The target is a GNAT-family acetyltransferase from Candidatus Rhodobacter lobularis: MRVTGAVGRPTGLCVVKGAELEQLYVDARARRQGVARELCKDAEARIREAGHALAFLACAIGNSRARAFYEAQGWALAGNKEVLLETAEVPFPLTVWRFEKPL

The starting binder is a 126-residue nanobody: QVQLVESGGGLVQAGDSLRLSCAASGRTSSIDVVAWFRQAPGKEREFVAAIMWLDGVTYYADSVRGRFTISKDNAKNTVNLRMNSLKSEDTAIYYCAAVDEFFGIYQPLEEEYDYWGQGTQVTVSS

Modelled complex:
């Protein structure tokens, strides 16, 4: 996991799990300042350094701004995929866009 | 910054319809998601509906699916909530909320919305 910003008040975070960029978040204070791009580059480097040749991530279907962001970073839409969204009660199936990037 | 202003609330009778509007201003080109939340007296605020700003993909809470319709008017930078078949349990303050730079896999959680309107009261008499 990588965070940006002050201790206790991070301005951004990315979570890598295996070959997956699992989570990317930028706090409202830091948005539109290139933090997301920086975190994405860091995640790709960490995935490569862990020995994976192909990185992947999930994105909400219909979020065209995020899609454009990922495509600008060299990721490609690989199609739809069903994932399980964990909740406090019952796992919830969800169809998402899957993106991939050769590293 | 994004500013959100809700309008269209009021007093109606059960079974009536009502249309809420959320006018967005400021840096609206960066908005990824707009949603409606509502808070009934003595209850926690709850999700109602969301729309992806660019593509128009919609999400609904189970309690309103089939009765409420969220839509966007691109010409006016407004998001509308058409509420049909209103029930007394729909009585609440309705809030419009927005987030930019959203990277989640589903509609945002309540805490992920950073811009909020002041709310508009909807009261449904039985």
């Amino acid at each position: 996991m990588r965070v940006t910003g002050a201790v206790g008040r991070p301005t951004g975070l990315c979570v890598v799990k295996g070959a997956e960029l699992e989570q990317l978040y930028v706090d409202a204070r830091a948005r539109r300042q290139g933090v997301a791009r920086e975190l994405c580059k860091d995640a790709e480097a960490r995935i490569r350094e862990a020995g994976h040749a192909l990185a992947f991530l999930a994105c909400a279907i219909g979020n065209s701004r995020a899609r454009a962001f990922y495509e600008a970073q060299g990721w490609a839409l690989a199609g739809n995929k069903e994932v399980l969204l964990e909740t406090a009660e019952v796992p919830f199936p969800l169809t998402v866009w899957r993106f991939e990037k050769p590293l | 910054q994004v500013q959100l202003v809700e309008s269209g609330g009021g007093l109606v009778q059960a079974g009536d319809s009502l249309r809420l509007s959320c006018a967005a201003s400021g840096r609206t080109s960066s908005i990824d998601v707009v949603a409606w939340f509502r808070q009934a007296p003595g209850k926690e605020r709850e999700f109602v509906a969301a729309i992806m700003w660019l593509d128009g993909v919609t999400y609904y809470a189970d309690s309103v699916r089939g009765r409420f319709t969220i839509s966007k008017d691109n010409a006016k930078n407004t998001v509308n909530l058409r509420m049909n078949s209103l029930k007394s349990e729909d009585t609440a303050i309705y809030y419009c909320a927005a987030v930019d730079e959203f990277f989640g896999i589903y509609q945002p959680l309540e805490e992920e919305y950073d811009y909020w309107g002041q709310g508009t009261q909807v009261t449904v008499s039985s």

The site has a basic loop (Arg31, Arg32), a loop running into a helix (Ala60 to Arg65), a largely hydrophobic pocket (Leu24, Ala36, Ala66, Phe69, Tyr70) and a nonpolar strand surface (Ala58, Leu85, Phe92, Leu94). The nanobody's CDR3 reaches all of these regions, while CDR1 lies against target Arg32 and Arg65, and CDR2 covers target Gly62 to Arg65. Numbering is sequential along each chain and follows no antibody scheme.

All structures and changes in binding described here are computed predictions, with no measurement behind them. Each round makes substitutions in the template, the best design so far, and is compared with it.

## Round 1

V57N + D114Q ranks worse than the starting template. In CDR2, Asn57 trades valine's packing on target Gly62 for a hydrogen bond to the backbone of target Ile61. In CDR3, Gln114 stays against target Ala28 but lacks aspartate's salt bridge to Arg31. Binder Phe103 also loses contact with target Arg65. Either substitution could be responsible.

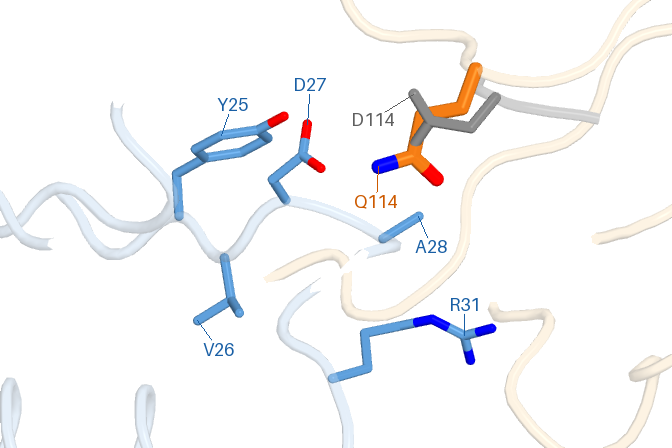
D114Q beside target Tyr25, Val26, Asp27, Ala28 and Arg31, with the old side chain gray, the new one orange and target residues blue. Throughout, dashed lines are the polar contacts of just the one model drawn; a bond that most other predictions lack is treated as absent in the text.

## Round 2

With F102Y + D114Q, the design is less likely to bind, by the model. CDR3 residue 102 keeps its backbone hydrogen bond to target Asn63 but loses the one to Arg65. Binder Gln114 replaces the salt bridge to target Arg31 with a hydrogen bond, and binder Phe103 again separates from target Arg65. A looser fit around these arginines may explain the decline.

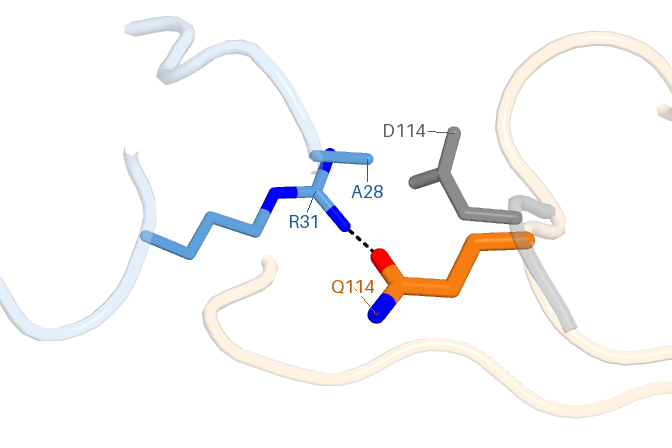
D114Q with target Ala28 and Arg31.

## Round 3

S30G + L54I + F103Y is predicted to be advantageous and becomes the template. In CDR1, Gly30 gives up most of serine's contact with target Arg32. In CDR2, Ile54 rests on target Ser64 and Arg65, as leucine does. CDR3's Tyr103 keeps an aromatic ring against target Leu24, Ala36, Arg65 and Phe69, though no longer against Ala66 or Tyr70. These contacts do not explain the gain.

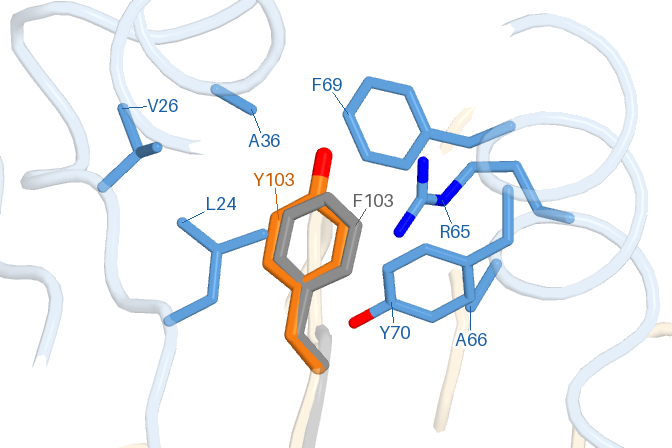
F103Y among target Leu24, Ala36, Arg65, Phe69 and Tyr70.

## Round 4

F102V + Y103F + Y106R ranks far worse, and the model cannot place the binder reliably. In the template, these CDR3 residues supply backbone hydrogen bonds to target Asn63 and Arg65, the ring in the pocket, and packing on target Phe92 and Leu94, respectively. A charged arginine would plausibly suit that last, nonpolar surface poorly, but there is no dependable structure to support the inference.

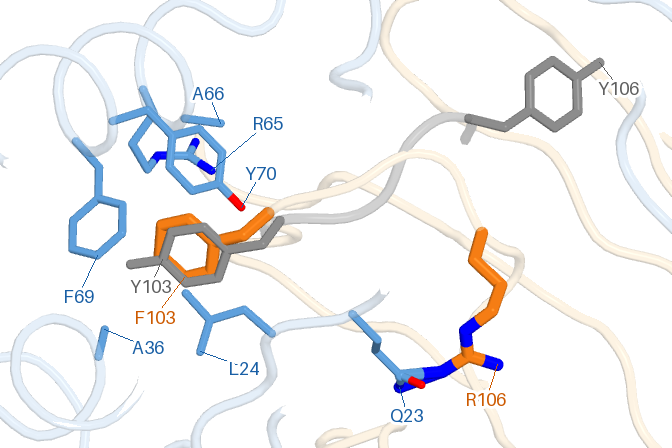
Y103F + Y106R, with target residues including Leu24, Ala36, Arg65 and Phe69.

## Round 5

I54L + Y103P + Q107F is predicted to be severely damaging. Of tyrosine's pocket partners, binder Pro103 keeps only target Leu24, adding a backbone hydrogen bond to Tyr70. Binder Leu54 only grazes target Arg65, while Phe107 in CDR3 finds new packing on target Phe92 and Leu94.

The nanobody shifts, gaining some contacts but losing the Asp100 salt bridge to target Arg31 and hydrogen bonds to the target backbone at Arg32 and Ala60. Proline is a plausible cause, since it removes the aromatic ring and constrains the loop.

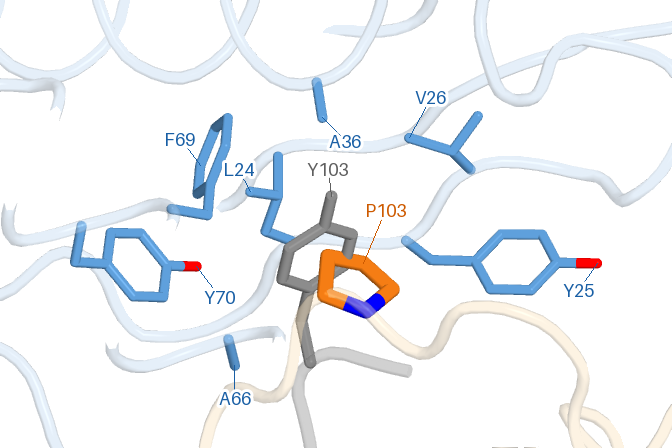
Y103P among target Leu24, Ala36, Phe69 and Tyr70.

## Round 6

S29D + D100E is predicted to be tolerated, ranking about level, and the template is unchanged. Asp29 in CDR1 forms a salt bridge to target Arg32, where serine has no lasting contact. In CDR3, the longer Glu100 keeps its backbone hydrogen bond to target Arg31 and its salt bridge to Arg32, but no longer pairs with the charge of Arg31. Gain and loss may cancel.

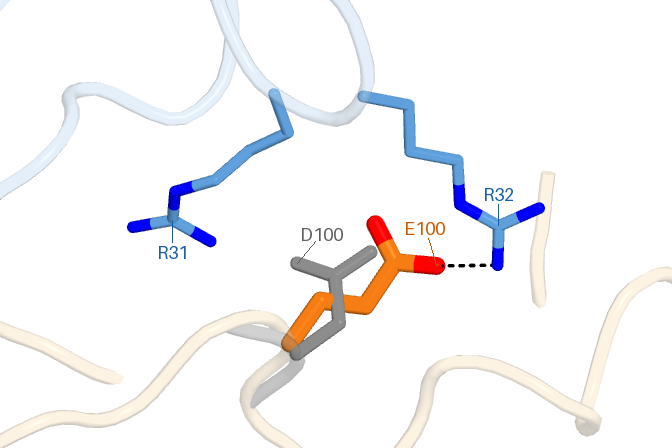
D100E beside target Arg31 and Arg32.

## Round 7

G30M + D55N makes the design much less likely to bind, by the model. Met30 in CDR1 packs against target Arg32. In CDR2, Asn55 loses aspartate's hydrogen bond to target Ser64 and most of its contact with Gly62. Binder Val57 and Gly104 also release that target loop, despite new CDR3 packing elsewhere. An acidic group often suits the start of a helix, where target Ser64 sits, so removing the charge may contribute.

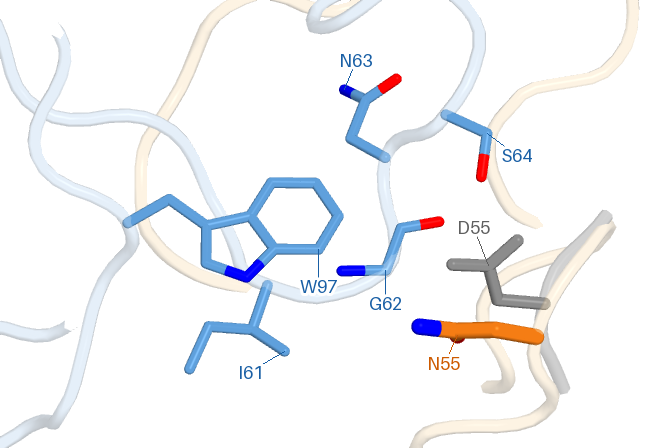
D55N near target Ile61, Gly62, Asn63, Ser64 and Trp97.

## Round 8

E101D + Y106V, both in CDR3, ranks far worse. The shorter Asp101 stays against target Arg31 and gains a salt bridge to Arg65, but loses glutamate's hydrogen bond to the backbone of Arg32. Binder Val106 touches target Leu85 and Leu94, whereas tyrosine touches Phe92 and Leu94. Reduced reach at either position may outweigh the new charge pair.

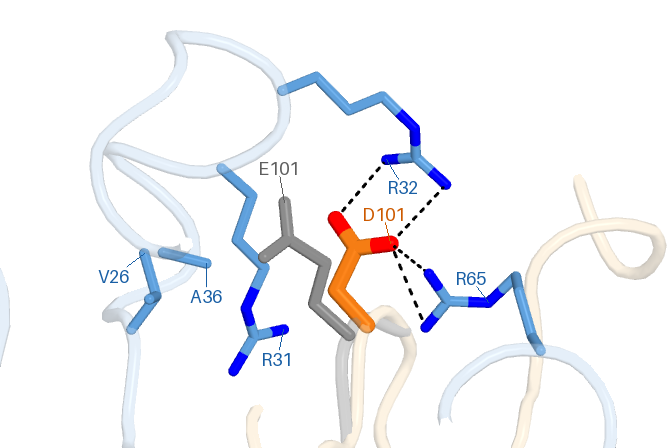
E101D among target Val26, Arg31, Arg32, Ala36 and Arg65.

## Round 9

D100E + P108I is more likely to bind, by the model, and both substitutions are carried forward. Ile108 in CDR3 packs against target Leu85 and Phe92, where proline makes no stable contact. Binder Glu100 keeps the backbone hydrogen bond to target Arg31 but loses aspartate's salt bridges. Among other adjustments, binder Tyr59 replaces Tyr106 against target Leu94. Added nonpolar coverage is the likelier source of the gain, although P108I is not tested alone.

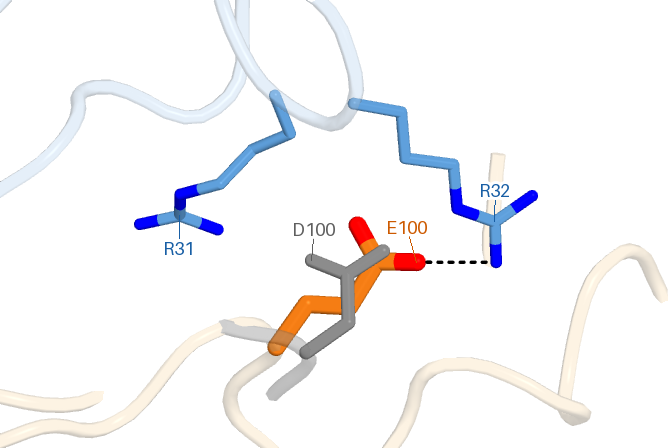
D100E with target Arg31 and Arg32.

## Round 10

The prediction for E100D + Y103P is strongly damaging, with no reliable binding geometry. In the template, binder Glu100 bonds through its backbone to target Arg31, and binder Tyr103 fills the pocket while hydrogen bonding to target Arg65 and Tyr70. Earlier templates accommodate Asp100, so suspicion falls on proline, as in round 5.

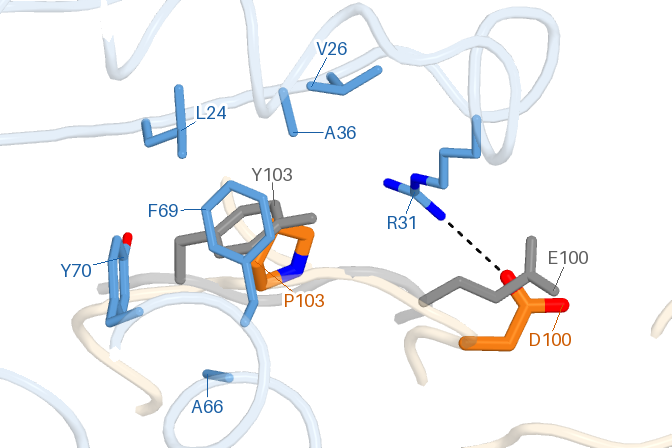
E100D + Y103P with target Leu24, Arg31, Ala36, Phe69 and Tyr70.

## Round 11

Y103N + D114Y ranks much worse than the template. Binder Asn103 retains contact with target Leu24 and a hydrogen bond to Arg65, but does not reach Ala36 or Phe69. Binder Tyr114 remains against target Ala28 without the salt bridge to Arg31. A small polar side chain probably underfills the pocket, though its effect cannot be separated from that of D114Y.

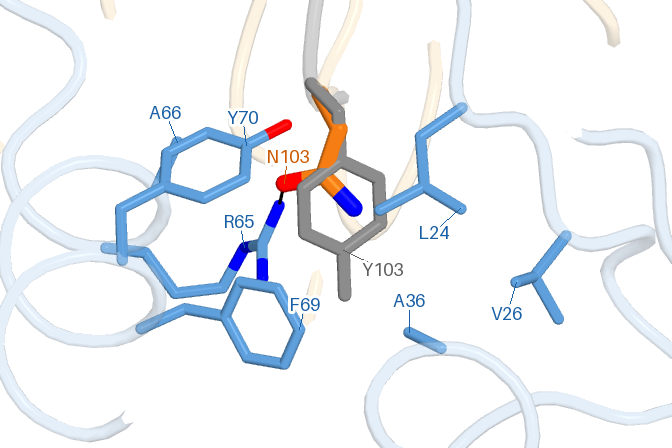
Y103N among target Leu24, Ala36, Arg65 and Phe69.

## Round 12

By the model, D32L + D114Q is far less likely to bind, and no trustworthy complex emerges. The substitutions remove the charges that pair CDR1's Asp32 with target Arg65 and CDR3's Asp114 with target Arg31. D114Q accompanies milder declines in rounds 1 and 2, which points to the loss of binder Asp32, or of both acids together.

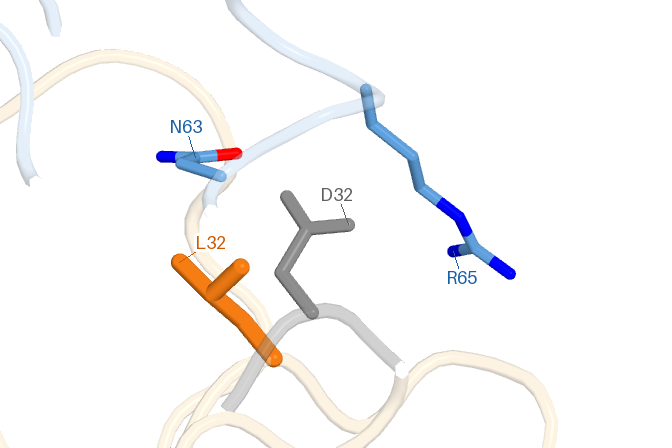
D32L beside target Asn63 and Arg65.

## Round 13

D55E + V57I + Y103F is predicted to be highly damaging, although each substitution is conservative. In CDR2, Glu55 and Ile57 preserve the packing on target Gly62, and the hydrogen bond to Ser64 survives. Binder Phe103 stays in the pocket but lacks Tyr103's hydrogen bonds to target Arg65 and Tyr70. Binder Glu101 and Phe102 also lose contacts with target Arg65. The tyrosine hydroxyl may help organize this region, but the larger CDR2 side chains could also matter.

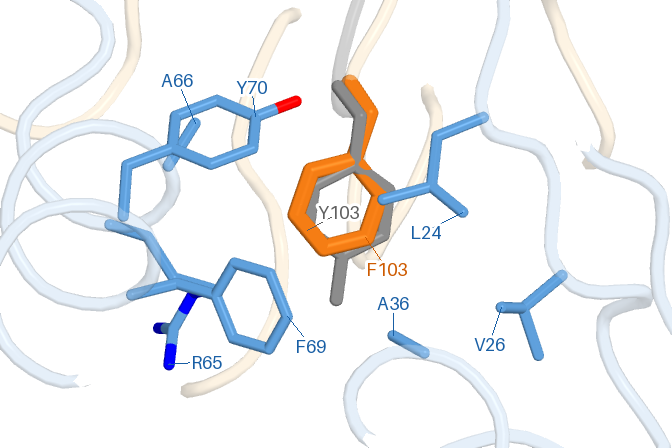
Y103F among target Leu24, Ala36, Arg65, Ala66, Phe69 and Tyr70.

## Round 14

M52F + I108Y ranks about the same and is not adopted. Phe52 in CDR2 keeps methionine's contacts with target Gly62 and Asn63 and adds Ala60. Binder Tyr108 covers target Leu85 and Phe92, as isoleucine does, and hydrogen bonds to Thr87. Binder Tyr103 loses its backbone bond to target Tyr70. Both substituted positions appear to have room for a ring, without net benefit.

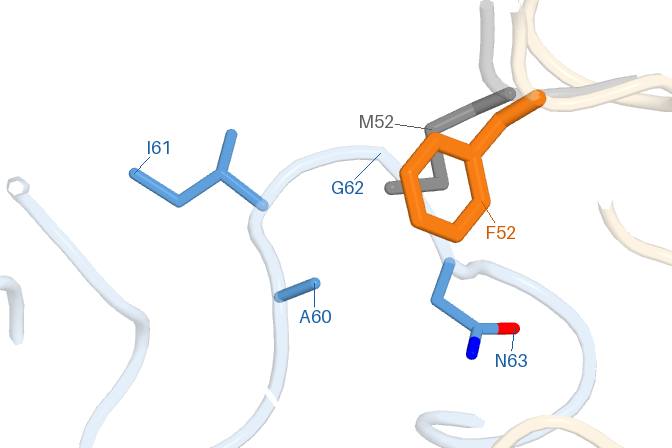
M52F beside target Ala60, Ile61, Gly62 and Asn63.

## Round 15

S29D + Q107F ranks better and becomes the template. In CDR1, Asp29 turns a marginal contact with target Arg32 into a salt bridge. In CDR3, Phe107 packs against target Ala60 and Leu94, which glutamine only brushes. Binder Asp32 gains contact with target Asn63, while binder Gly104 loses its backbone bond to target Ala60. Both new side chains suit their surroundings, but the neutral result with S29D in round 6 suggests that the ring contributes more.

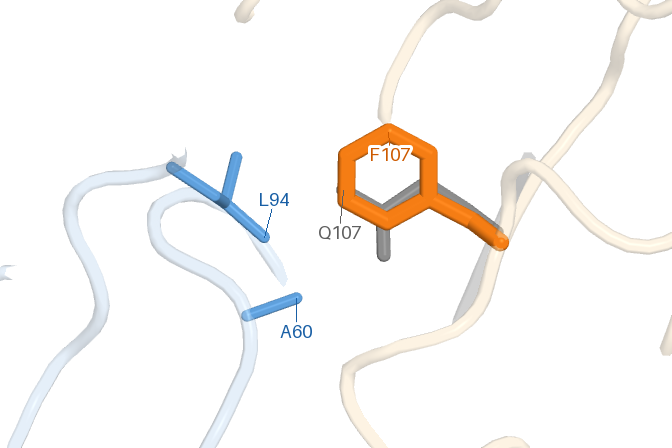
Q107F with target Ala60 and Leu94.

## Round 16

D29S + E100D + D114Q is predicted to be tolerated, with no clear change, so the template stands. Binder positions 29 and 100 lose their salt bridges to target Arg32, and binder Gln114 offers target Arg31 a hydrogen bond in place of a charge pair. Binder Asp100 still bridges to that arginine and bonds to it through the backbone. The acids facing this loop therefore seem partly redundant.

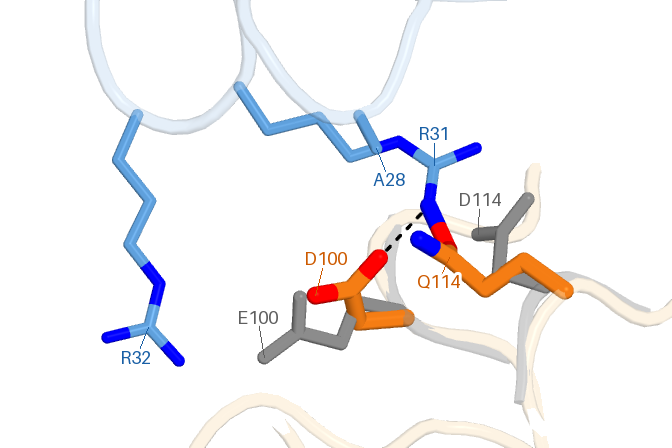
E100D + D114Q beside target Ala28, Arg31 and Arg32.

## Round 17

M52L + I105T leaves the design less likely to bind, by the model. Leu52 in CDR2 preserves the contacts with target Gly62 and Asn63. Thr105 in CDR3 keeps target Ala58, Cys59 and Val96 but loses Leu85. Binder Gly104 regains its bond to target Ala60, and binder Asp32 leaves target Asn63. A smaller, more polar residue on the nonpolar strands is a reasonable, unproven explanation.

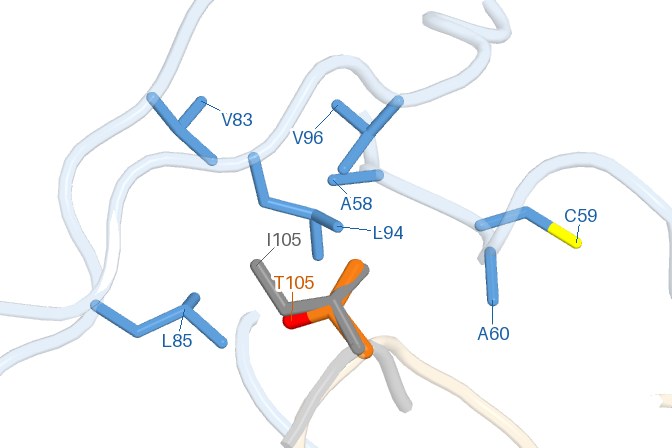
I105T among target Ala58, Cys59, Leu85, Leu94 and Val96.

## Round 18

E101M + F102D is predicted to be very damaging. Binder Met101 still lies against target Arg31 and Arg65 but lacks glutamate's hydrogen bond to the Arg32 backbone. Binder Asp102 adds hydrogen bonds to target Asn63 and Arg65, yet binder Asp29 and Glu100 lose their salt bridges to target Arg32. The backbone of Arg32 is also released in round 8, suggesting that this bond matters, though removal of the Phe102 ring may contribute.

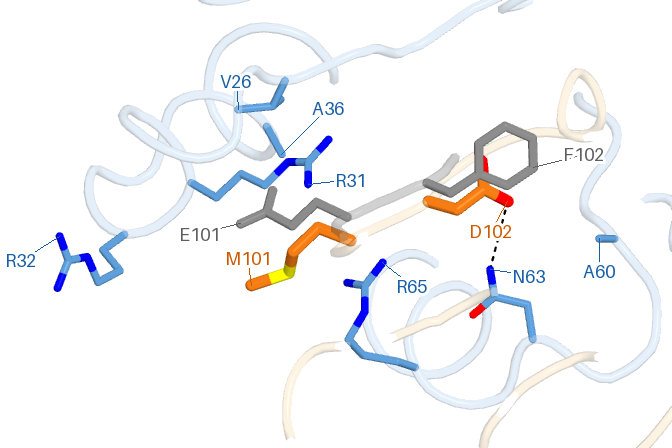
E101M + F102D with target Arg31, Arg32, Asn63 and Arg65.

## Round 19

R27W + F107S ranks far worse. Trp27 in CDR1 removes a positive charge near target Arg32 but establishes no contact of its own. Binder Ser107 gives up the packing on target Ala60 and Leu94, and binder Glu100 loses its backbone bond to target Arg31. Any relief of repulsion appears to be outweighed, plausibly by the missing ring at position 107.

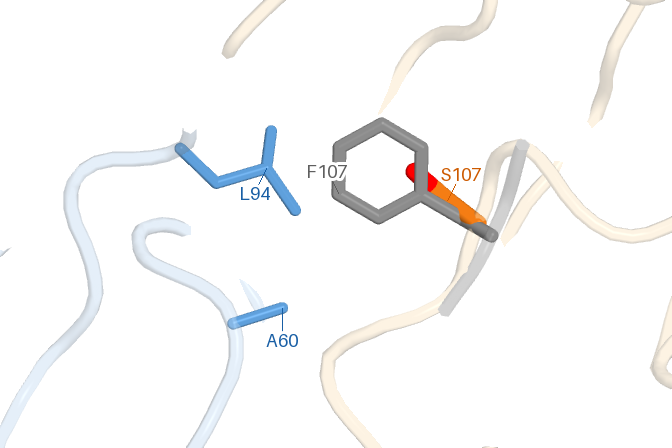
F107S beside target Ala60 and Leu94.

## The resulting design and the target's preferences

The best design is the template from round 15, which carries S29D + S30G + L54I + D100E + F103Y + Q107F + P108I. It ranks far better than the start, and its interface is predicted with confidence.

Its sequence is: QVQLVESGGGLVQAGDSLRLSCAASGRTDGIDVVAWFRQAPGKEREFVAAIMWIDGVTYYADSVRGRFTISKDNAKNTVNLRMNSLKSEDTAIYYCAAVEEFYGIYFILEEEYDYWGQGTQVTVSS

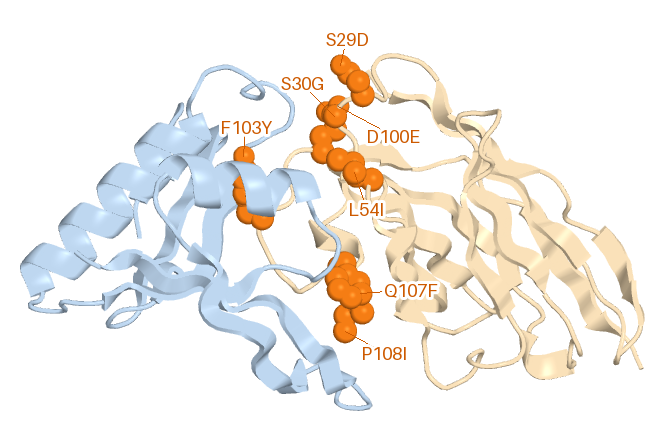
The whole final complex, with the target pale blue, the binder pale orange and side chains that differ from the start as orange spheres.

Because substitutions always come in groups, preferences at single positions are inferences. The predictions favor a CDR3 that fills the pocket and covers the nonpolar strands. Tyrosine is the favored residue at binder position 103, where it combines ring packing with a hydrogen bond to target Arg65. On and around the strands, the model favors binder Ile105, Tyr106 and Phe107, with a substantial side chain such as isoleucine or tyrosine at 108.

Around this core, the predictions favor precisely placed binder acids: Asp32 against target Arg65, Asp55 at target Ser64, and Glu101 reaching the backbone of target Arg32. Binder positions 29, 100 and 114 are more flexible: position 100 accepts either acid, and the other charges can be dispensable when it pairs with target Arg31. Binder position 52 accommodates methionine or phenylalanine.

The changes to avoid, by the model, are proline or a small polar residue in the pocket, smaller or charged side chains on the nonpolar strands, and replacement of binder Asp32, Asp55 or Glu101, even by close chemical relatives.